A glutamine on one helix of the target, a putative transcriptional regulator, sat ringed by nanobody side chains in the starting model. Beside it lay a hydrophobic patch and a loop glycine with its backbone available for hydrogen bonding. All structures and binding outcomes here were computed, and none was checked by experiment.

Target sequence: MGSYFVYDQIKKEELIRSLTDQLTVLRTKAEVSQEQLALVIGISRQTYSTIETKKKQMSWQIYMALILYFNSNEKTKKLLHTIVEVPDGIKD

Starting nanobody: QVQLQESGGGLVQAGGSLRLSCAASGSSISNNFVGWYRQAPGKQREFVAISKEGASLYAGSVKGRFTISRDNAKNTVYLQMNSLEPEDTAVYYCNVLRNGDEYWGQGTQVTVSA

Computed backbone of the complex, before any changes:
Amino acid sequence: MGSYFVYDQIKKEELIRSLTDQLTVLRTKAEVSQEQLALVIGISRQTYSTIETKKKQMSWQIYMALILYFNSNEKTKKLLHTIVEVPDGIKD
Amino acid sequence: QVQLQESGGGLVQAGGSLRLSCAASGSSISNNFVGWYRQAPGKQREFVAISKEGASLYAGSVKGRFTISRDNAKNTVYLQMNSLEPEDTAVYYCNVLRNGDEYWGQGTQVTVSA
Repeated sequence: MGSYFVYDQIKKEELIRSLTDQLTVLRTKAEVSQEQLALVIGISRQTYSTIETKKKQMSWQIYMALILYFNSNEKTKKLLHTIVEVPDGIKD
Repeated sequence: QVQLQESGGGLVQAGGSLRLSCAASGSSISNNFVGWYRQAPGKQREFVAISKEGASLYAGSVKGRFTISRDNAKNTVYLQMNSLEPEDTAVYYCNVLRNGDEYWGQGTQVTVSA
């Protein structure tokens, strides 16, 4: 039987907070600047900085982009999986 | 500025297949994160799949059944949906993060009958 995983709003907010709390560590492990990561994700550096400093909450779409980015980077993949629940993806 | 248009939805019996298209105009999206999300009536919009440059993640409920792909020459992203189930019934939206903005299409209805 297939597993269905649906995030309600409370769960999404918990995941966003968990990722946000570790963004600086994850980005530093990925060896990228705020500007470089923002460019890759497709948001402004200022928007990224307000998210990383907890002045603004990221959208769920930004959350999912960051998850894919860190999950695709071997330097950050293991740490990411200790921080948040990562949806199933295509294996390496 | 990017504009997104989903197409390819429709009515299909359980076990069937559909391919959704997300056609972008205005700018190339070849280097952007593109996501698929869906929303059933009365429910919150939920994640389906996301991709960038050969990497992808899928919701557990669709893994193995749905595949995201791209045709950069047509500036279009696809969602191939196989082995459809009634629980897949929803409006499907594509989303692009680009130039500091979140772009959404208008959505395409997928209805899966038992």

Numbering is sequential along each chain, so it differs from standard antibody schemes. The glutamine was target Q61, surrounded by the nanobody's Y37, N95, L97 and W104. Nanobody F33, F47, I50 and L57 covered the patch formed by target V40, I41, M64, A65, I67 and L68, while the CDR3 backbone hydrogen-bonded to target G42. Every mutation below was made in the nanobody, and "the parent" means the best design at that point.

It seems that R98->L, placed in the starting CDR3, was favorable to predicted binding. Arginine and leucine made the same backbone hydrogen bond to target G42, and neighboring N99 actually lost its own bond to that glycine. The contacts therefore don't explain the gain, though a shorter, uncharged side chain may have suited the loop better. This mutant became the parent.

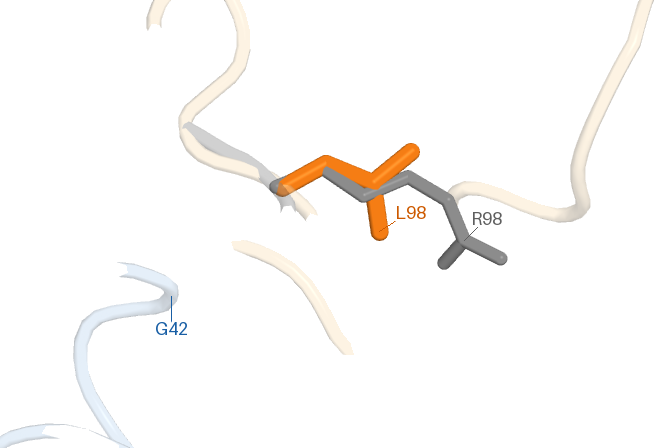
R98->L beside target G42, with the old side chain in gray, the new one in orange and the target in blue. The close-ups each come from a single predicted structure, whose polar contacts are dashed; the discussion ignores those that don't recur across predictions.

With N99->Y and G100->V together, modelled engagement of the target waned sharply. Y99 made backbone hydrogen bonds to target G42 and S44, where asparagine had only grazed G42, and framework E46 picked up target V6. V100, however, lost the glycine's bond to G42 and had no stable contact. A branched residue may not fit a turn that glycine manages easily, but either mutation could have been responsible.

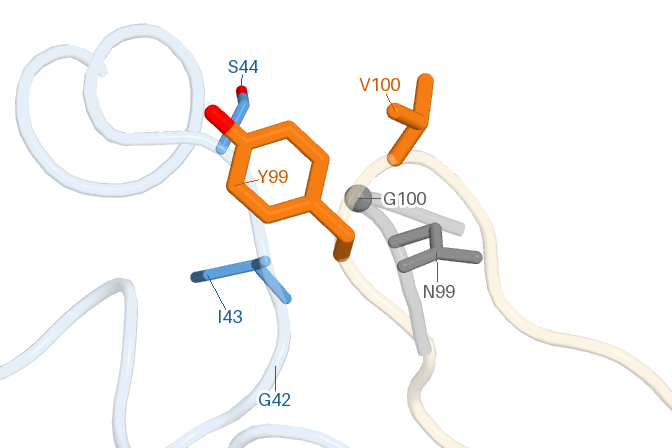
N99->Y and G100->V with target G42, I43 and S44.

My guess from the prediction is that N95->L, at the base of CDR3, greatly weakened binding. Leucine still lay against target Q61, as asparagine had, but nanobody L97 lost target I62 and F47 lost target P87. A small polar amide may be the better neighbor for a glutamine, with the bulkier leucine disturbing the fit around it.

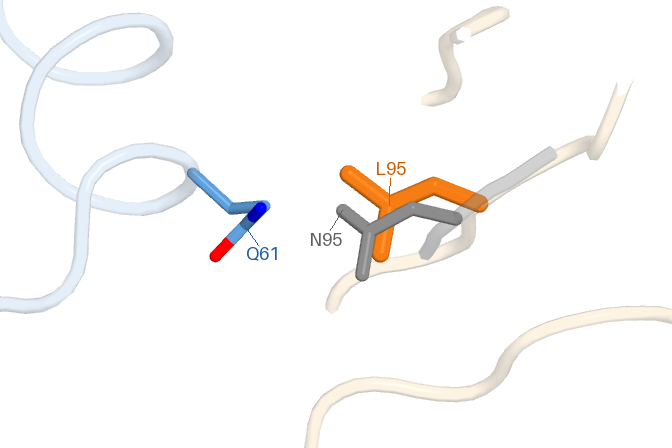
N95->L next to target Q61.

The S56->T mutant, altered in CDR2, was predicted to bind about as well as the parent. Serine had brushed target L68, G89 and I90, and threonine brushed only L68. In the framework, Y37 gained target W60 while Q44 lost a hydrogen bond to the backbone of target Q9. An extra methyl on so peripheral a side chain apparently mattered little, and the parent stayed.

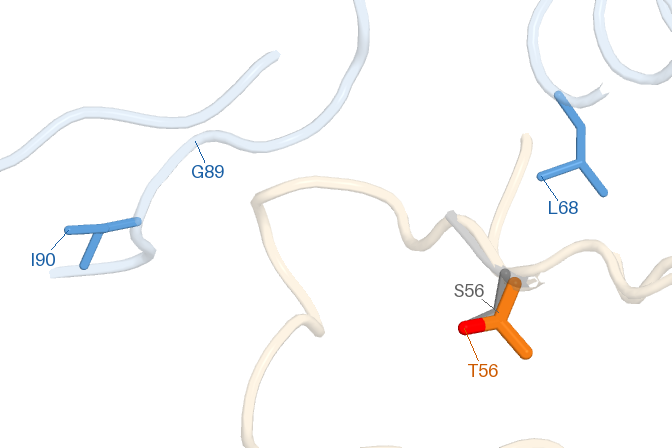
S56->T near target L68, G89 and I90.

Against the parent, F33->V with G100->Y likely lost on predicted binding, and by a wide margin. The CDR1 phenylalanine had spanned target V40, I41, A65 and L68, whereas valine reached only I41 and A65. Y100 traded the glycine's backbone bond to target G42 for packing on I43 and S44, and nanobody L98 lost its G42 bond too. New contacts from Y58 to target D88 and from E102 to target Q61 evidently did not compensate. Both the patch and the loop pairing suffered, so the blame can't be divided.

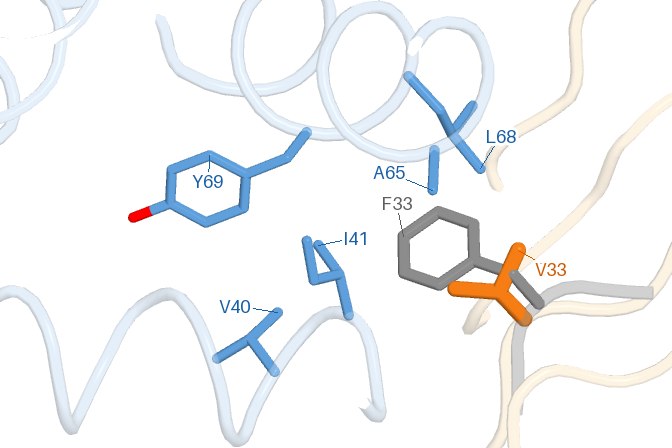
F33->V against target V40, I41, A65, L68 and Y69.

Computed binding by the mutant carrying S56->V and A59->G resembled that of the parent. V56 lightly touched target L68 and I90, and nanobody position 59 had no lasting contact as either alanine or glycine. The bond from nanobody Q44 to target Q9 disappeared again without evident cost. The serine hydroxyl seemed dispensable, and the parent was kept.

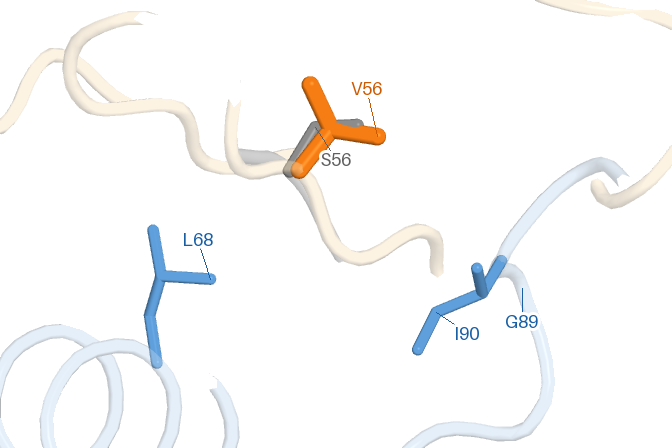
S56->V near target L68, G89 and I90.

It seems that S51->W with N95->T was unfavorable to predicted binding. For all its size, tryptophan at this CDR2 position only skimmed target L68, just as serine had. T95 no longer held target Q61, and the nanobody's Q44 bond was again absent. Losing the Q61 contact is a plausible cause, although the bulky tryptophan may have contributed.

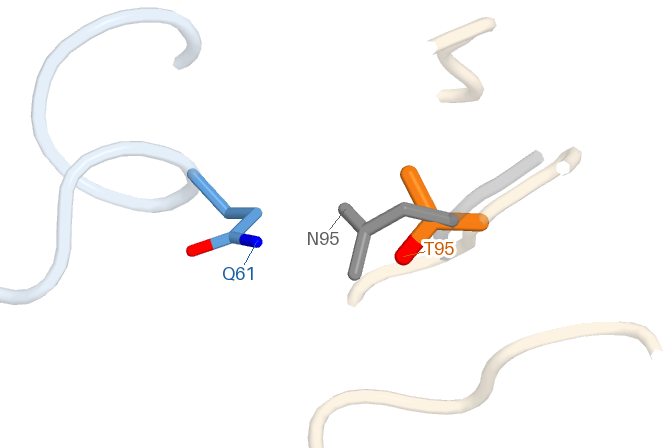
N95->T next to target Q61.

With F33->T alone, modelled engagement fell steeply. Of the target residues under the phenylalanine ring, threonine kept A65 and gave up V40, I41 and L68. CDR3 loosened as well, with L97 leaving target I62 and L98 losing its bond to target G42. This single mutation suggests that the patch needs a large hydrophobic side chain, which may also help seat CDR3.

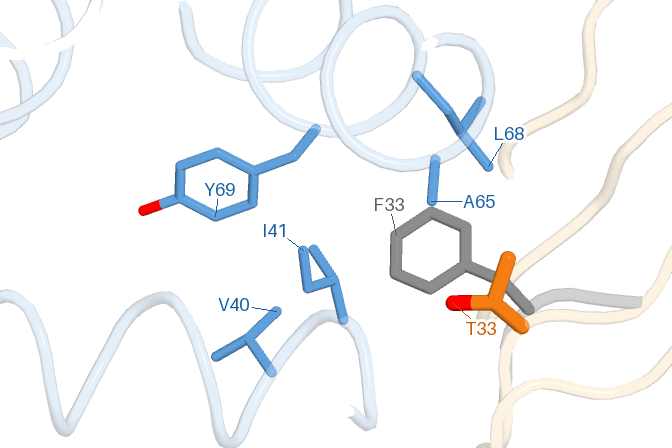
F33->T against target V40, I41, A65, L68 and Y69.

My guess is that L57->V with L97->V severely weakened binding, since the prediction was far worse and gave no reliable placement of the nanobody. In the parent, L57 in CDR2 had rested on target I67, L68 and I90, and L97 in CDR3 on target Q61 and I62. Valine is shorter and branches nearer the backbone, so it may have fallen short at either site or both.

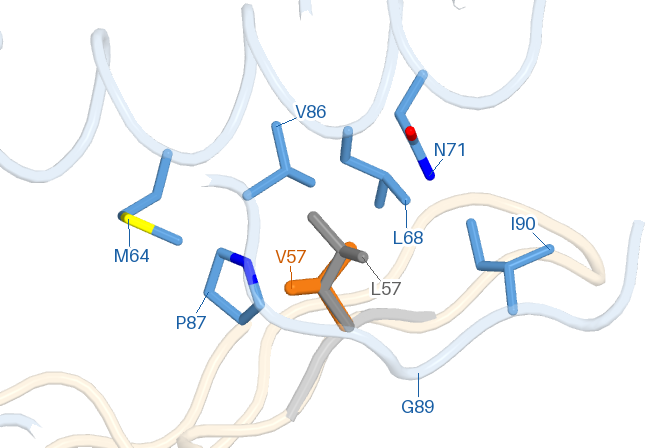
L57->V laid onto the earlier design's pose, with target M64, L68, N71, V86, P87, G89 and I90.

The E102->V mutant was predicted to bind far worse, and it too lacked a trustworthy docked position. The CDR3 glutamate had hydrogen-bonded to target S59, just ahead of the helix carrying Q61. Valine's side chain can neither reach as far nor accept a hydrogen bond, so I suspect this polar contact helped locate the loop.

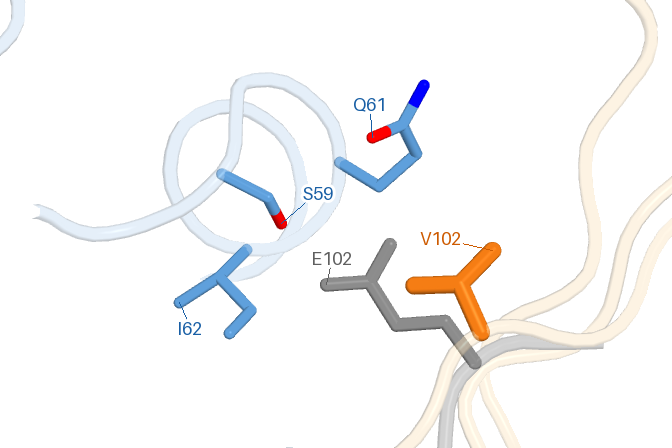
E102->V with target S59, Q61 and I62.

Against the parent, K52->L with L98->K likely lost heavily on predicted binding. The CDR2 lysine had hydrogen-bonded to the backbone of target V40, whereas leucine packed against V40 and L68. Nanobody F33 shifted off target V40 and I41 toward M64, and Y37 lost target Q61. K98 hardly reached target G42, although N99 regained its bond there and E102 picked up target Q61. L52 may have competed with F33 for the patch, but its effect can't be separated from that of K98.

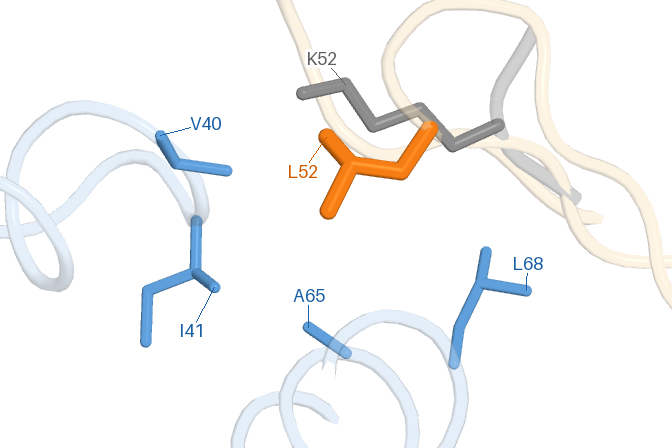
K52->L near target V40, I41, A65 and L68.

Computed binding by the mutant with L98->P and N99->H trailed far behind that of the parent. P98 sat against target G42 without leucine's backbone hydrogen bond, and H99 lost even asparagine's faint touch. Proline has no amide hydrogen and restricts the backbone, which could explain the missing bond, though the histidine was not tested separately.

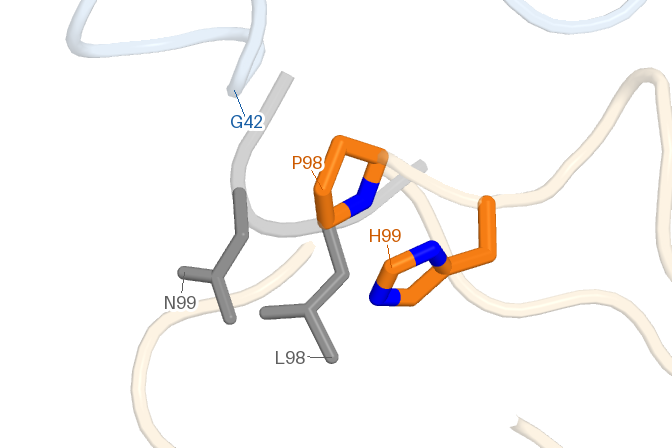
L98->P and N99->H beside target G42.

It seems that L97->H was strongly unfavorable to predicted binding. Histidine kept leucine's contact with target I62, packed on G42 and hydrogen-bonded to the backbone of I41, but it gave up Q61. Meanwhile, nanobody L98 and G100 both lost their backbone bonds to target G42. The polar ring appears to have won its own hydrogen bond at the expense of the loop's pairing.

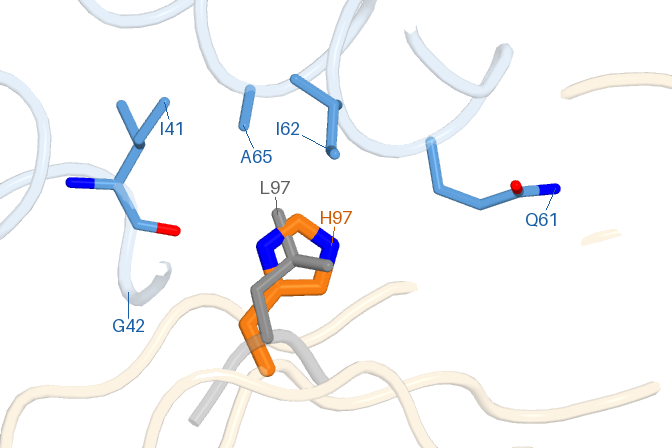
L97->H among target I41, G42, Q61, I62 and A65.

With S56->N, modelled engagement persisted essentially unchanged. Asparagine only skimmed target L68 and I90, much as serine had, and nothing was gained or lost elsewhere. Along with threonine and valine, it suggested that this position tolerates modest side chains, polar or not. The parent remained in place.

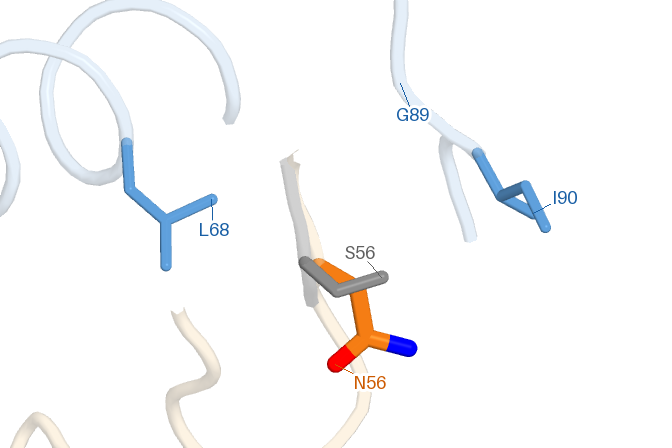
S56->N near target L68, G89 and I90.

My guess from the prediction is that I50->V with Y58->W, both in CDR2, strengthened binding. V50 kept target M64 and L68 while letting go of A65. Tyrosine had only grazed target P87, D88 and G89, but W58 packed on I90 and formed a backbone hydrogen bond with D88. Nanobody S56 gained a backbone bond to target I90, and L57 gained target P87. CDR2 appeared to settle along the target's strand, perhaps helped by the broader ring, the smaller residue at 50, or both. The pair was carried forward in the new parent.

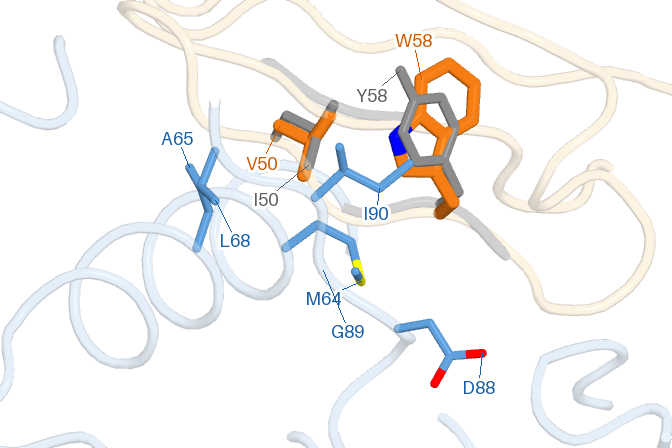
I50->V and Y58->W with target M64, A65, L68, D88, G89 and I90.

The mutant combining L97->A and N99->D was predicted to bind much worse than this parent, and no dependable arrangement of the complex emerged. L97 had nestled among target I41, Q61 and I62, a space alanine could hardly fill. N99 had only brushed target G42. I lean toward the lost leucine as the cause, given the other results at 97, but the new negative charge may also have hurt.

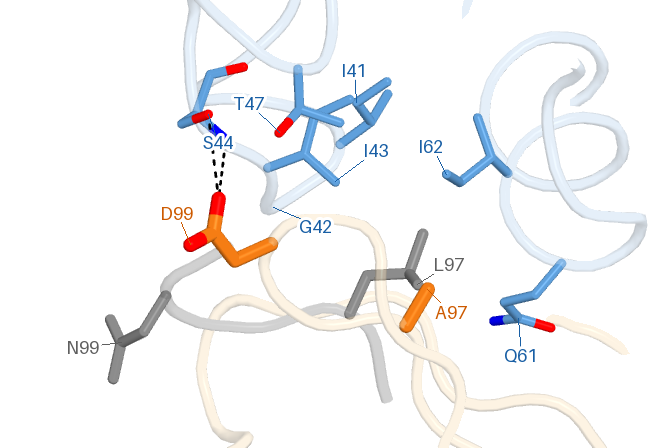
L97->A and N99->D with target I41, G42, I43, S44, T47, Q61 and I62.

Against the parent, L57->I with A59->D likely lost on predicted binding by a large margin. Isoleucine kept target I67, L68 and P87 but missed V86. D59 hydrogen-bonded to target S3 and the backbone of F5, which alanine had barely reached, while nanobody K52 lost its bond to target V40. The altered branching or the new pull toward the target's N-terminus may have displaced CDR2.

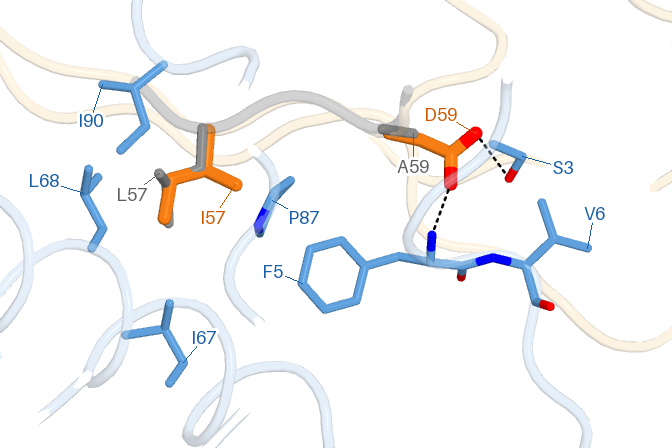
L57->I and A59->D with target S3, F5, V6, I67, L68, P87 and I90.

The best design overall carried R98->L, I50->V and Y58->W. It was predicted to bind better than the starting nanobody, with moderate confidence in the modelled interface.

Final nanobody: QVQLQESGGGLVQAGGSLRLSCAASGSSISNNFVGWYRQAPGKQREFVAVSKEGASLWAGSVKGRFTISRDNAKNTVYLQMNSLEPEDTAVYYCNVLLNGDEYWGQGTQVTVSA

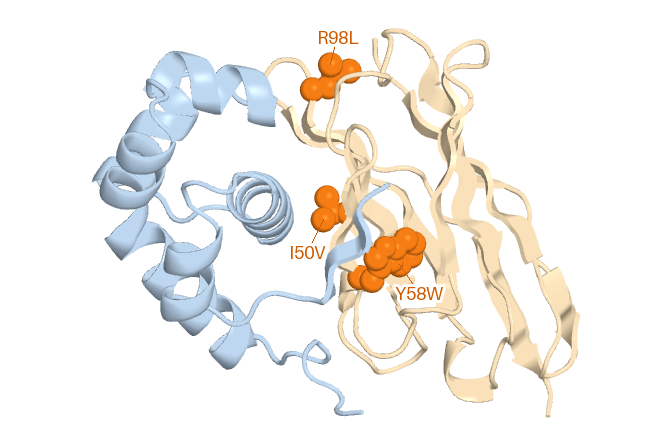
The whole final complex, with the target in pale blue, the nanobody in pale orange and the side chains that differ from the start as orange spheres.

For this target, the predictions favored a well-filled hydrophobic core. That meant a large ring at nanobody position 33 over target V40, I41, A65, L68 and Y69, and leucine at 97 among target I41, Q61 and I62. Leucine at 57, against target I67, L68, V86 and P87, also looked worth keeping, though it was only changed in pairs. On the polar side, they favored N95 beside target Q61 and E102 reaching target S59, and probably K52 bonded to the backbone of target V40.

The models also favored backbone pairing on both flanks. CDR3 met target G42 best with leucine at 98 and glycine at 100, and CDR2 followed target D88 to I90 best with V50 and W58 together. Position 56 accepted every modest side chain tried. The predictions argued against shrinking the hydrophobic anchors, making them polar, or putting aliphatic residues at 95 or 102. New hydrogen bonds were no reason to keep a mutant when they came with the loss of the existing ones to target G42 or V40.